Mutating a nanobody against ureidoglycolate lyase

The starting design is a nanobody of 117 residues, modelled against a bacterial ureidoglycolate lyase. Both chains are numbered sequentially, without an antibody numbering scheme. All structures and outcomes here are predictions, and none has been tested by experiment.

Target sequence: MSQPITLTIEPLTQTAFAPYGDVIETEDRDSMPMNAGMAQRFHALADVDVIGEEGRGIISLVEAKLFEMPKTVTFVERHPLGSQAFIPMDDTPFLVVVAPPTDKVDLNQMKAFITNGRQGINYHRGTWHHVLLTPFAPMRFICVDRAGKGNNCEEFWFSEGEQPYLSQS

Starting nanobody: QVQLQESGGGLVQAGGSLRLSCAASGSTSSILGMGWYRQAPGKQRELVAVIFKREPNYADSVKGRFTISRDNAKNTVYLQMDSLRPEDTAVYYCNAATLADRLRFYWGQGTQVTVSS

Predicted starting complex, target first:
């Protein structure tokens, strides 16, 4: 019998996420005072990586609807010309599914994570990822990524019998 | 491990009301959120309502008619269903999402709701 892989959904940490991107958070991160001590800056939690013709960083807002938790991962996408950050404007957890930025999707290195309500993410350039998964509430995000010329979206679609499962009962 | 037990289903005429209950037991301290799904004969299971912390959210088809609420002391979630329609006929399943070492989903056995015209 064919047994497609199952991705357990683990708490997001910078250590676990490092092959895929950056975790945008303040817990346990270095900071520096500013404004005569009236503010703290958590500097350079992520780089905005932009390459290619007429590439530039842009800031967008994304309004995500309540997204019913899928049983399987049907496809992933990647952005070969830039990084992509999603910074929630809500304190609700969301889910991410990722694979390293290799030419082919490496199923053995796929991971699924849940955020803790105080974390954003930045996918490194070329990181394979599923679209936003917001199963607990609609959510709003600040999105920082690339605009410019060139093809900045590549998709990989799993065959039906090879789709990873996202959770177990 | 979490166990979920639904109750409150039954037969009701269109326009009527029912209140479903779902009691959670076991390792309930790890519950992040709870919700209700339904499955009509020959159809896929669909989300009805979810509650995370104190925030309820609903599928468009039930907004304004259904209300989800949670009693933290009893580890129980409720679905108040008003203005019921024949198309609400389905088996209703309680769902819980838990987070300890990983995110897990638990389901109840289901309770039948039948809305007659």
């Amino acid at each position: 019998m064919s047994q497609p892989i199952t991705l357990t959904i683990e708490p997001l940490t910078q250590t676990a996420f490092a092959p895929y991107g950056d975790v945008i958070e303040t817990e346990d991160r270095d900071s520096m005072p500013m404004n005569a001590g009236m503010a703290q800056r958590f500097h350079a939690l992520a780089d905005v990586d932009v390459i290619g013709e007429e590439g530039r960083g842009i800031i967008s807002l994304v309004e995500a609807k309540l997204f019913e938790m899928p049983k399987t991962v049907t496809f992933v996408e990647r952005h070969p010309l830039g990084s992509q950050a999603f910074i929630p404007m809500d304190d609700t957890p969301f889910l991410v599914v990722v694979a390293p930025p290799t030419d082919k999707v490496d199923l053995n290195q796929m991971k699924a994570f849940i955020t803790n309500g105080r974390q954003g993410i930045n996918y490194h350039r070329g990181t394979w990822h599923h679209v936003l998964l917001t199963p607990f509430a609609p959510m709003r995000f600040i999105c920082v990524d690339r605009a410019g010329k060139g093809n900045n979206c590549e998709e990989f679609w799993f065959s039906e019998g090879e789709q990873p499962y996202l959770s177990q009962s | 491990q979490v166990q979920l037990q639904e109750s409150g289903g039954g037969l009701v005429q269109a326009g009527g009301s029912l209140r479903l209950s779902c009691a959670a037991s076991g390792s309930t301290s790890s519950i992040l959120g709870m919700g209700w799904y339904r499955q009509a004969p020959g159809k896929q299971r669909e989300l009805v309502a979810v509650i995370f912390k104190r925030e309820p959210n609903y599928a468009d088809s039930v907004k304004g008619r259904f209300t989800i609420s949670r009693d933290n002391a009893k580890n129980t979630v409720y679905l108040q269903m008003d203005s019921l329609r024949p198309e609400d006929t389905a088996v209703y399943y309680c769902n819980a999402a838990t987070l300890a070492d990983r995110l897990r989903f638990y389901w109840g056995q289901g309770t039948q709701v039948t809305v007659s015209s």

The nanobody sits mainly on loops of the target. Its framework residues Y37 and L47 lie against target E68, with a backbone hydrogen bond from L47. In CDR2, V50 meets target L66, F52 covers target T92, P93 and F136, K53 forms a salt bridge with target D91, and N57 rests on target A137 and P138. In CDR3, A97 touches target F136, L99 meets target I114, and R102 lies along target T8. Binder L103 nestles among target I9, L95 and I114, hydrogen bonding to I9 through the main chain, while F105 contacts target M69 and S167.

Each trial mutates the baseline, meaning the best design so far, and is compared with it.

Trial 1 combines G33A and R102A, and the predicted result is a gain in binding. Binder G33 had no steady contact, but the new methyl group reaches target F136, as neighboring L32 now does. Shortening R102 gives up most of its contact with target T8, and the salt bridge from binder K53 disappears. Better nonpolar cover of F136 may outweigh these losses, though neither mutation is tested alone. Both enter the baseline.

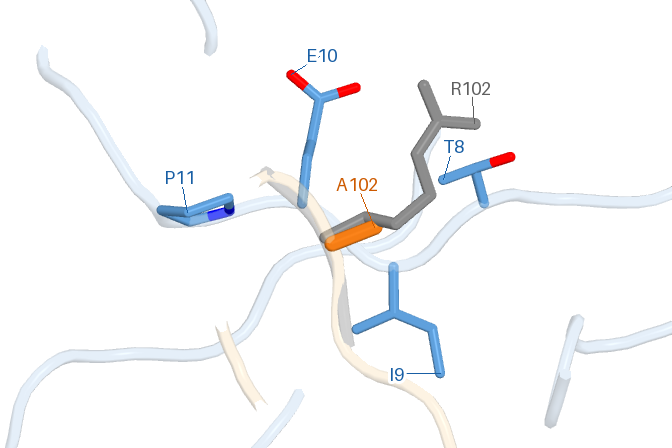
R102A near target T8, I9, E10 and P11, with the old side chain gray, the new one orange and target residues blue. These views use one predicted model apiece and draw its polar contacts as dashes; a bond that most other predictions lack is treated as absent in the text.

In trial 2, predicted binding by the L103A, R104S, F105L variant trails far behind the baseline. The model cannot place it reliably. In the baseline, these binder residues contact target I9, L95, I114, M69, Q168 and S169. Shrinking all three probably removes too much of the surface that seats CDR3.

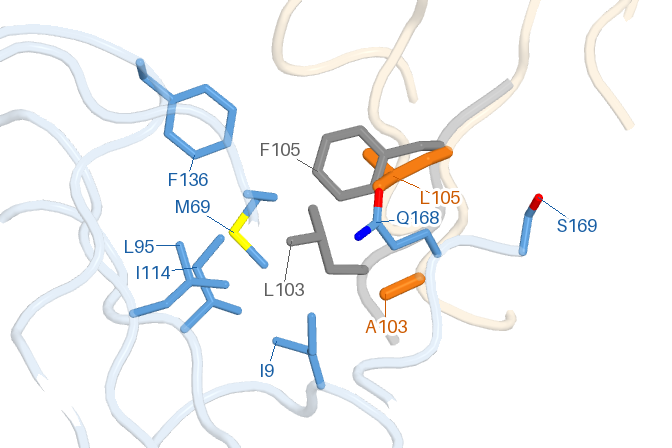
L103A and F105L laid onto the earlier pose, near target I9, M69, L95, I114 and Q168.

Trial 3 introduces A33G, K53R and A102R, which together lower predicted affinity. Binder R53 makes a salt bridge and a backbone hydrogen bond with target D91, and R102 returns to target T8. However, G33 leaves target F136, and binder N57 loses a hydrogen bond to that residue's backbone. The new polar contacts apparently do not compensate, and the baseline stands.

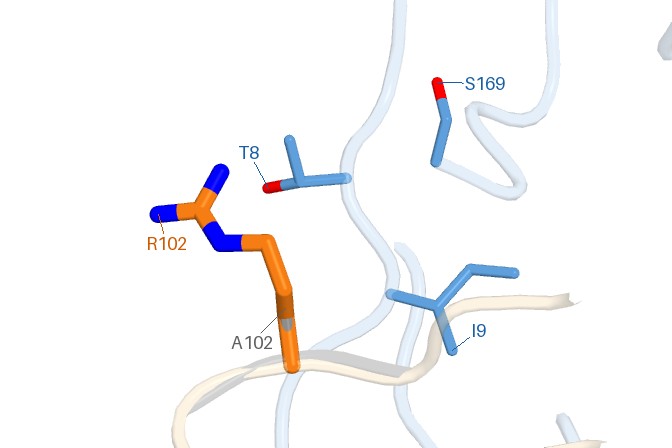
A102R beside target T8, I9 and S169.

With L103F in trial 4, predicted binding deteriorates sharply. The phenylalanine still touches target I9 and I114, but trades L95 for F136 and loses the main-chain hydrogen bond to I9. Binder R104 also leaves target S169. A rigid ring seems to fit this site less well than a branched leucine, displacing the backbone even though both side chains are hydrophobic.

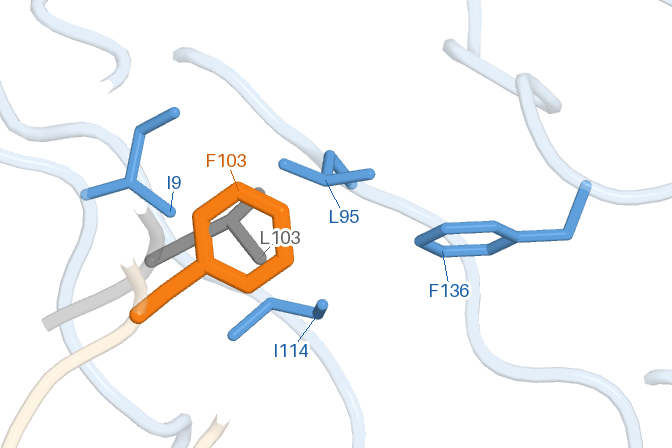
L103F among target I9, L95, I114 and F136.

Trial 5 pairs A33F with N57S, and predicted affinity declines steeply from the baseline. Binder F33 reaches target P93 as well as F136, but L32 and A97 lose F136, and V50 loses target L66. Binder S57 keeps the hydrogen bond to the F136 backbone while giving up target P138. The large ring may crowd out its neighbors, although the two mutations are not separated.

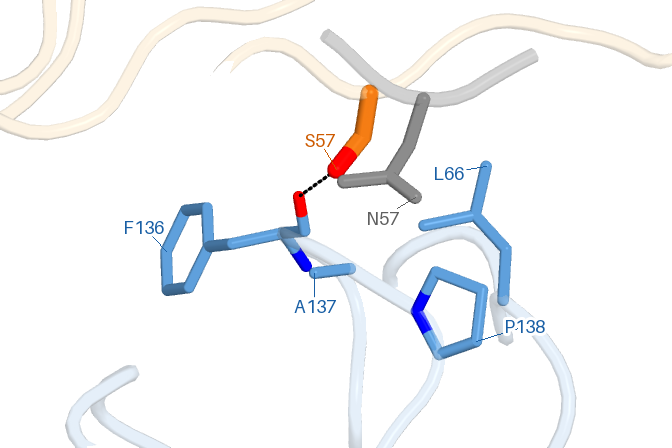
N57S near target L66, F136, A137 and P138.

If F105Y is made, as in trial 6, the baseline is predicted to be outperformed. Tyrosine keeps the contacts with target M69 and Q168 and the main-chain hydrogen bond to Q168, but drops a hydrogen bond to S169. Elsewhere, binder L32 gains target P93 and L103 loses target L95. These contacts do not clearly explain the gain, and the hydroxyl has no evident partner. Y105 is carried forward.

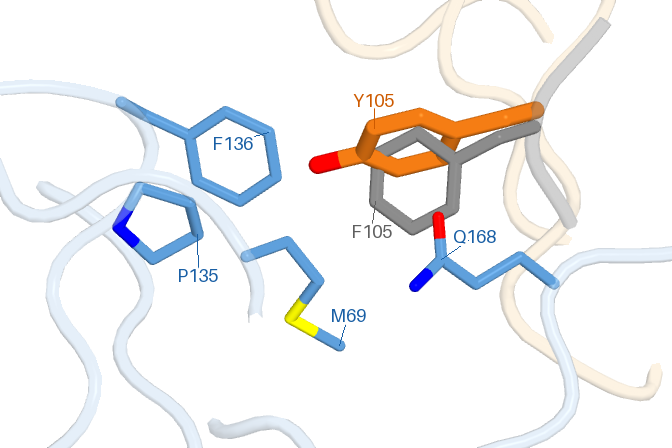
F105Y beside target M69, P135, F136 and Q168.

For F52W, Y58L and Y105P in trial 7, the prediction is a large loss of binding. No dependable docking arrangement emerges. Proline removes the ring that lay against target M69 and lacks the amide hydrogen for donating a backbone hydrogen bond, so it may disrupt the pairing with target Q168. Tryptophan also adds bulk by target T92 and P93, whereas binder Y58 only grazed target L66.

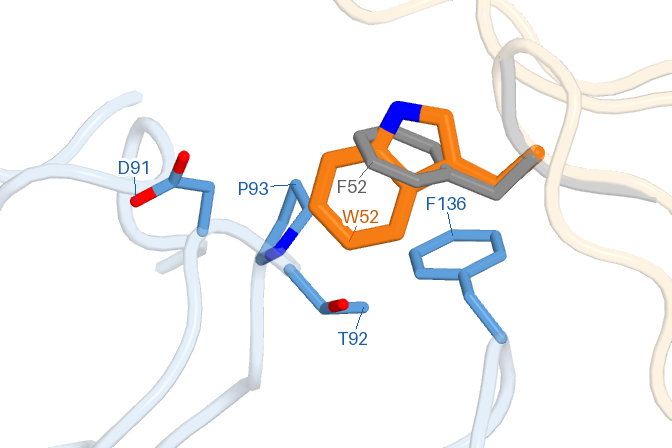
F52W laid onto the earlier pose, near target D91, T92, P93 and F136.

In trial 8, predicted binding by the F52Y, N57S, D101E variant surpasses that of the baseline. Binder Y52 covers target T92 and P93 as phenylalanine did, and S57 shifts from target A137 and P138 to L66. Position 101 remains at the fringe of target E10 and P11. A smaller residue at 57 may let CDR2 settle more comfortably, but no single mutation can be credited. All three are kept. The presence of N57S here also makes A33F the likelier cause of the loss in trial 5.

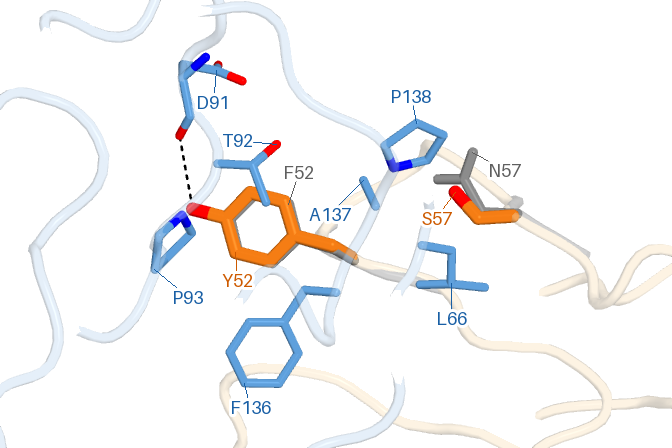
F52Y and N57S near target L66, T92, P93, A137 and P138.

Trial 9 makes Y52L and L103T, greatly lowering predicted affinity. The variant's position on the target is uncertain. Leucine removes the binder's flat ring from target T92 and P93, while threonine puts a shorter, polar side chain into the nonpolar site formed by target I9, M69 and I114. Either change could be responsible.

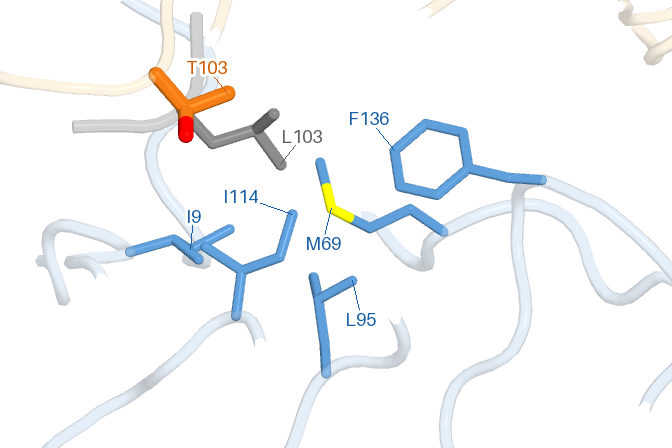
L103T laid onto the earlier pose, among target I9, M69, L95, I114 and F136.

With V50W and Y105V in trial 10, predicted binding deteriorates severely. Again the model finds no trustworthy placement. Binder V50 sat between target L66 and F136, where an indole may be too large. Valine at 105 probably cannot cover target M69 and Q168 as the aromatic ring did.

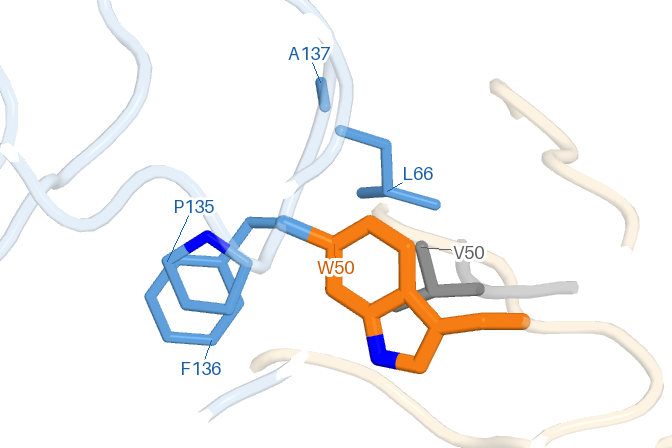
V50W near target L66, P135, F136 and A137.

Trial 11 combines V50W, A59L and E101M, and predicted affinity falls far below the baseline. Binder W50 touches target F136 and hydrogen bonds to the backbone of P135, but loses L66. Binder Y52 gains target F136, while positions 59 and 101 make little contact before or after. Tryptophan is therefore the leading suspect, and its new hydrogen bond does not rescue the variant.

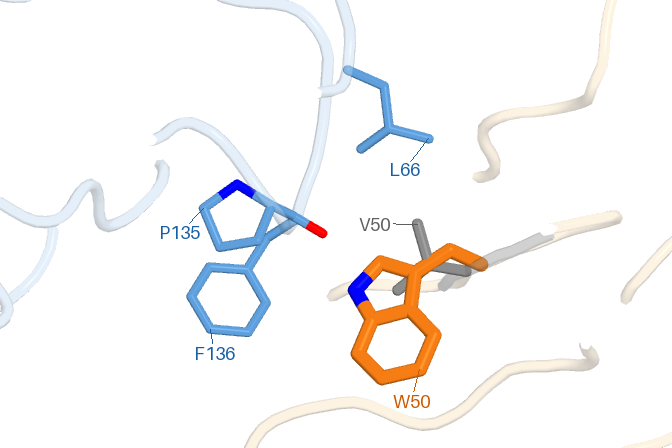
V50W beside target L66, P135 and F136.

If S57L is made, in trial 12, the baseline is expected to remain much the better binder. Leucine keeps target L66 and adds P138. Yet binder V50 loses L66, and framework L47 loses both its contact and its backbone hydrogen bond with target E68. The larger side chain appears to act as a wedge, lifting the framework away.

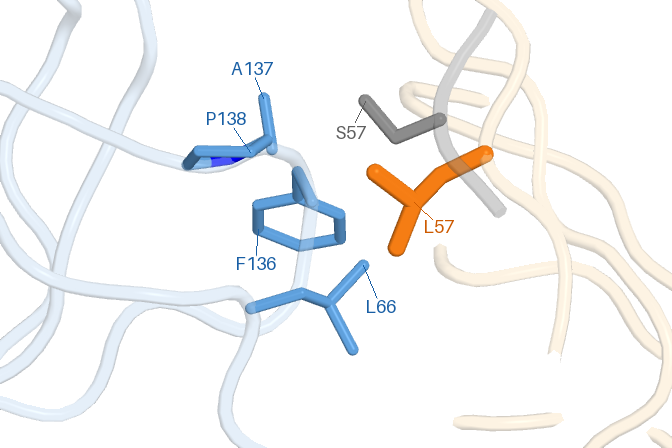
S57L near target L66, F136, A137 and P138.

For Y52P in trial 13, the prediction is a large loss of binding. Proline retains target T92 but no longer reaches P93. Aromatic rings stack well against proline, so removing the binder's ring probably costs a useful interaction with target P93. The restricted backbone may also distort CDR2.

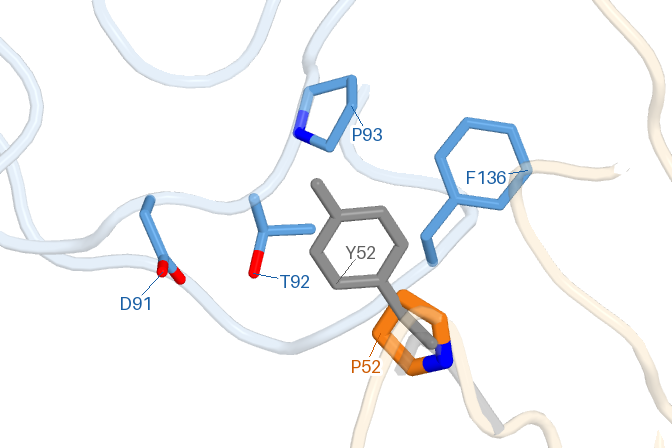
Y52P beside target D91, T92, P93 and F136.

In trial 14, predicted binding by the R104G variant trails that of the baseline. Binder R104 rested against target S169, which glycine scarcely reaches, and a new contact between binder Y52 and target F136 does not make up the difference. Glycine may also loosen the backbone between binder L103 and Y105, both of which hydrogen bond to the target's main chain.

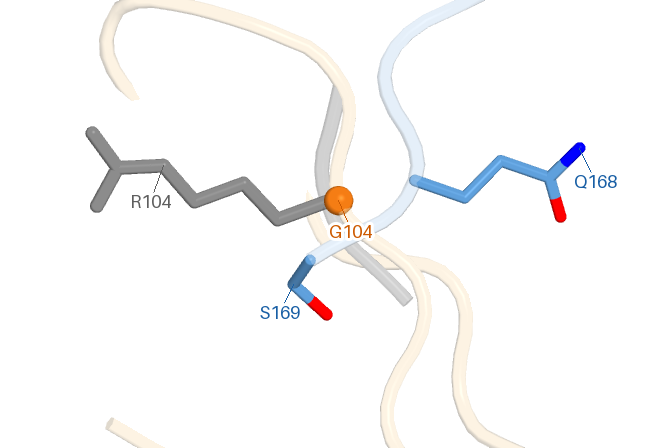
R104G next to target Q168 and S169.

Trial 15 introduces L32G, which lowers predicted affinity. The CDR1 leucine covered target P93 and F136, whereas glycine makes no lasting contact. Binder S57 also loses target L66. The result suggests that hydrophobic cover of the P93 and F136 patch contributes to the interface.

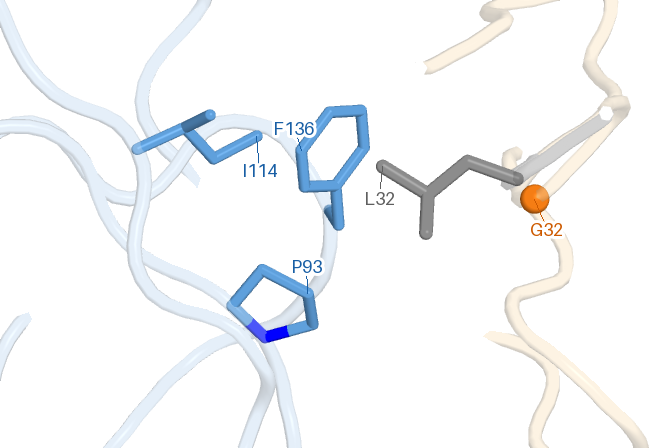
L32G near target P93, I114 and F136.

With A33W, S57V and E101K in trial 16, predicted binding deteriorates sharply. The complex cannot be modelled with confidence. Tryptophan replaces a methyl group against target F136, and valine adds a branch by target L66, so crowding is plausible. The charge reversal at binder position 101, near target E10, cannot be judged separately.

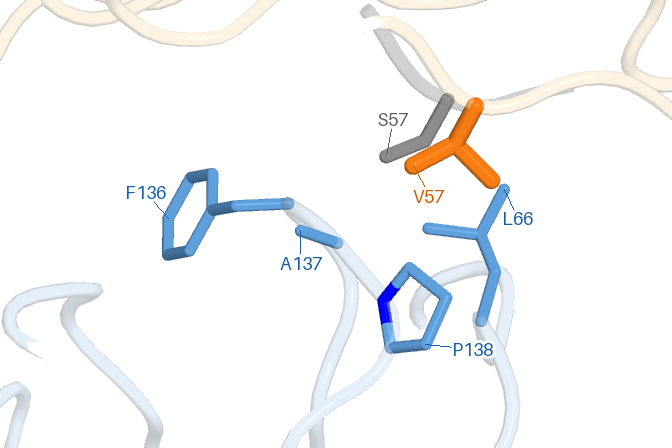
S57V near target L66, F136, A137 and P138.

Trial 17 makes S57Y, and predicted affinity declines steeply from the baseline. Like leucine, tyrosine touches target L66 and P138, while binder L47 loses its contact and backbone hydrogen bond with target E68. Two chemically different side chains produce the same disruption, which points to size as the problem.

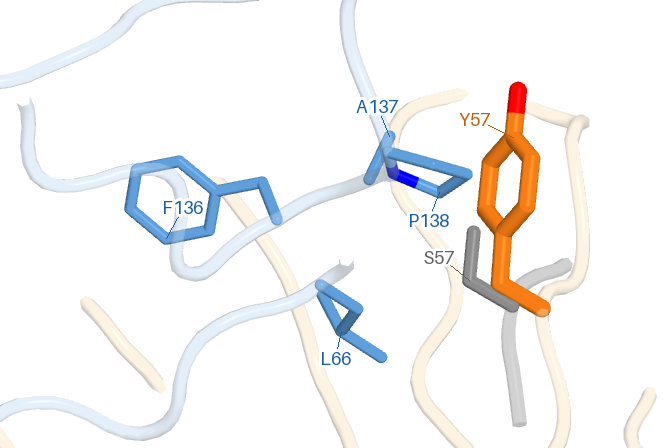
S57Y beside target L66, F136, A137 and P138.

If V50A, S57I and Y58H are combined, in trial 18, the baseline is predicted to bind far better. Binder A50 loses target L66 and F136, and H58 loses a marginal contact with L66. Binder I57 touches target L66 and A137. Added bulk at 57 apparently cannot replace the valine at 50, and may itself be harmful.

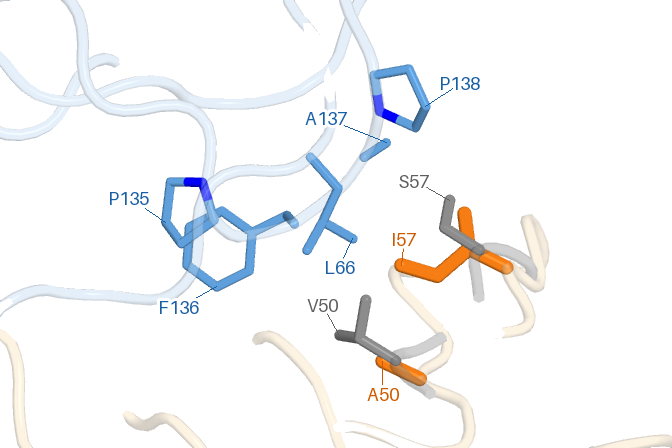
S57I and V50A near target L66, P135, F136, A137 and P138.

The best design overall is the one from trial 8, carrying G33A, F52Y, N57S, D101E, R102A and F105Y. It is predicted to bind far better than the starting nanobody, and its interface is modelled with confidence.

Final nanobody: QVQLQESGGGLVQAGGSLRLSCAASGSTSSILAMGWYRQAPGKQRELVAVIYKREPSYADSVKGRFTISRDNAKNTVYLQMDSLRPEDTAVYYCNAATLAEALRYYWGQGTQVTVSS

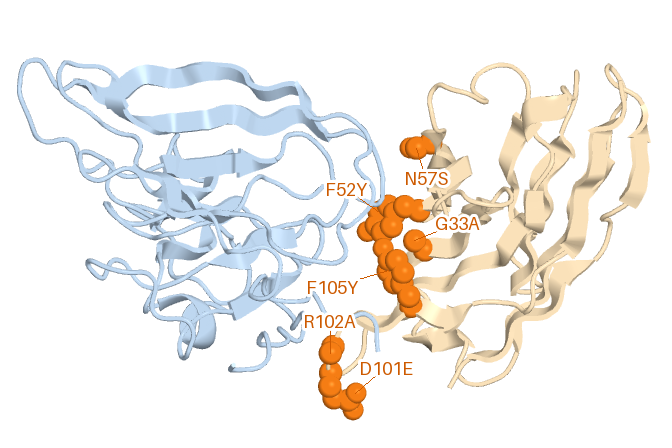
The final complex, with the target pale blue, the binder pale orange and side chains that differ from the start shown as orange spheres.

The predictions favor a binder that covers the target's nonpolar patches while preserving backbone hydrogen bonds to target I9, E68 and Q168. Around target F136, P93 and L66, they favor modest hydrophobic side chains: leucine at binder position 32, alanine at 33 and valine at 50, alongside the unchanged A97. Position 52 suits tyrosine or phenylalanine over target T92 and P93. Position 57 suits a small residue such as serine, which leaves framework L47 seated on target E68.

In CDR3, the predictions favor leucine at 103 against target I9 and I114, arginine over glycine at 104, and an aromatic ring at 105, preferably tyrosine, against target M69 and Q168. Neither binder R102 nor a salt bridge to target D91 appears necessary. The clearest things to avoid are bulk at 57, phenylalanine at 103, proline at 52 and glycine at 32 or 104. Large rings at 33 and 50 also look unfavorable, though they appear only in combinations. On this target, an added contact seems to be a poor trade when it dislodges the contacts around it.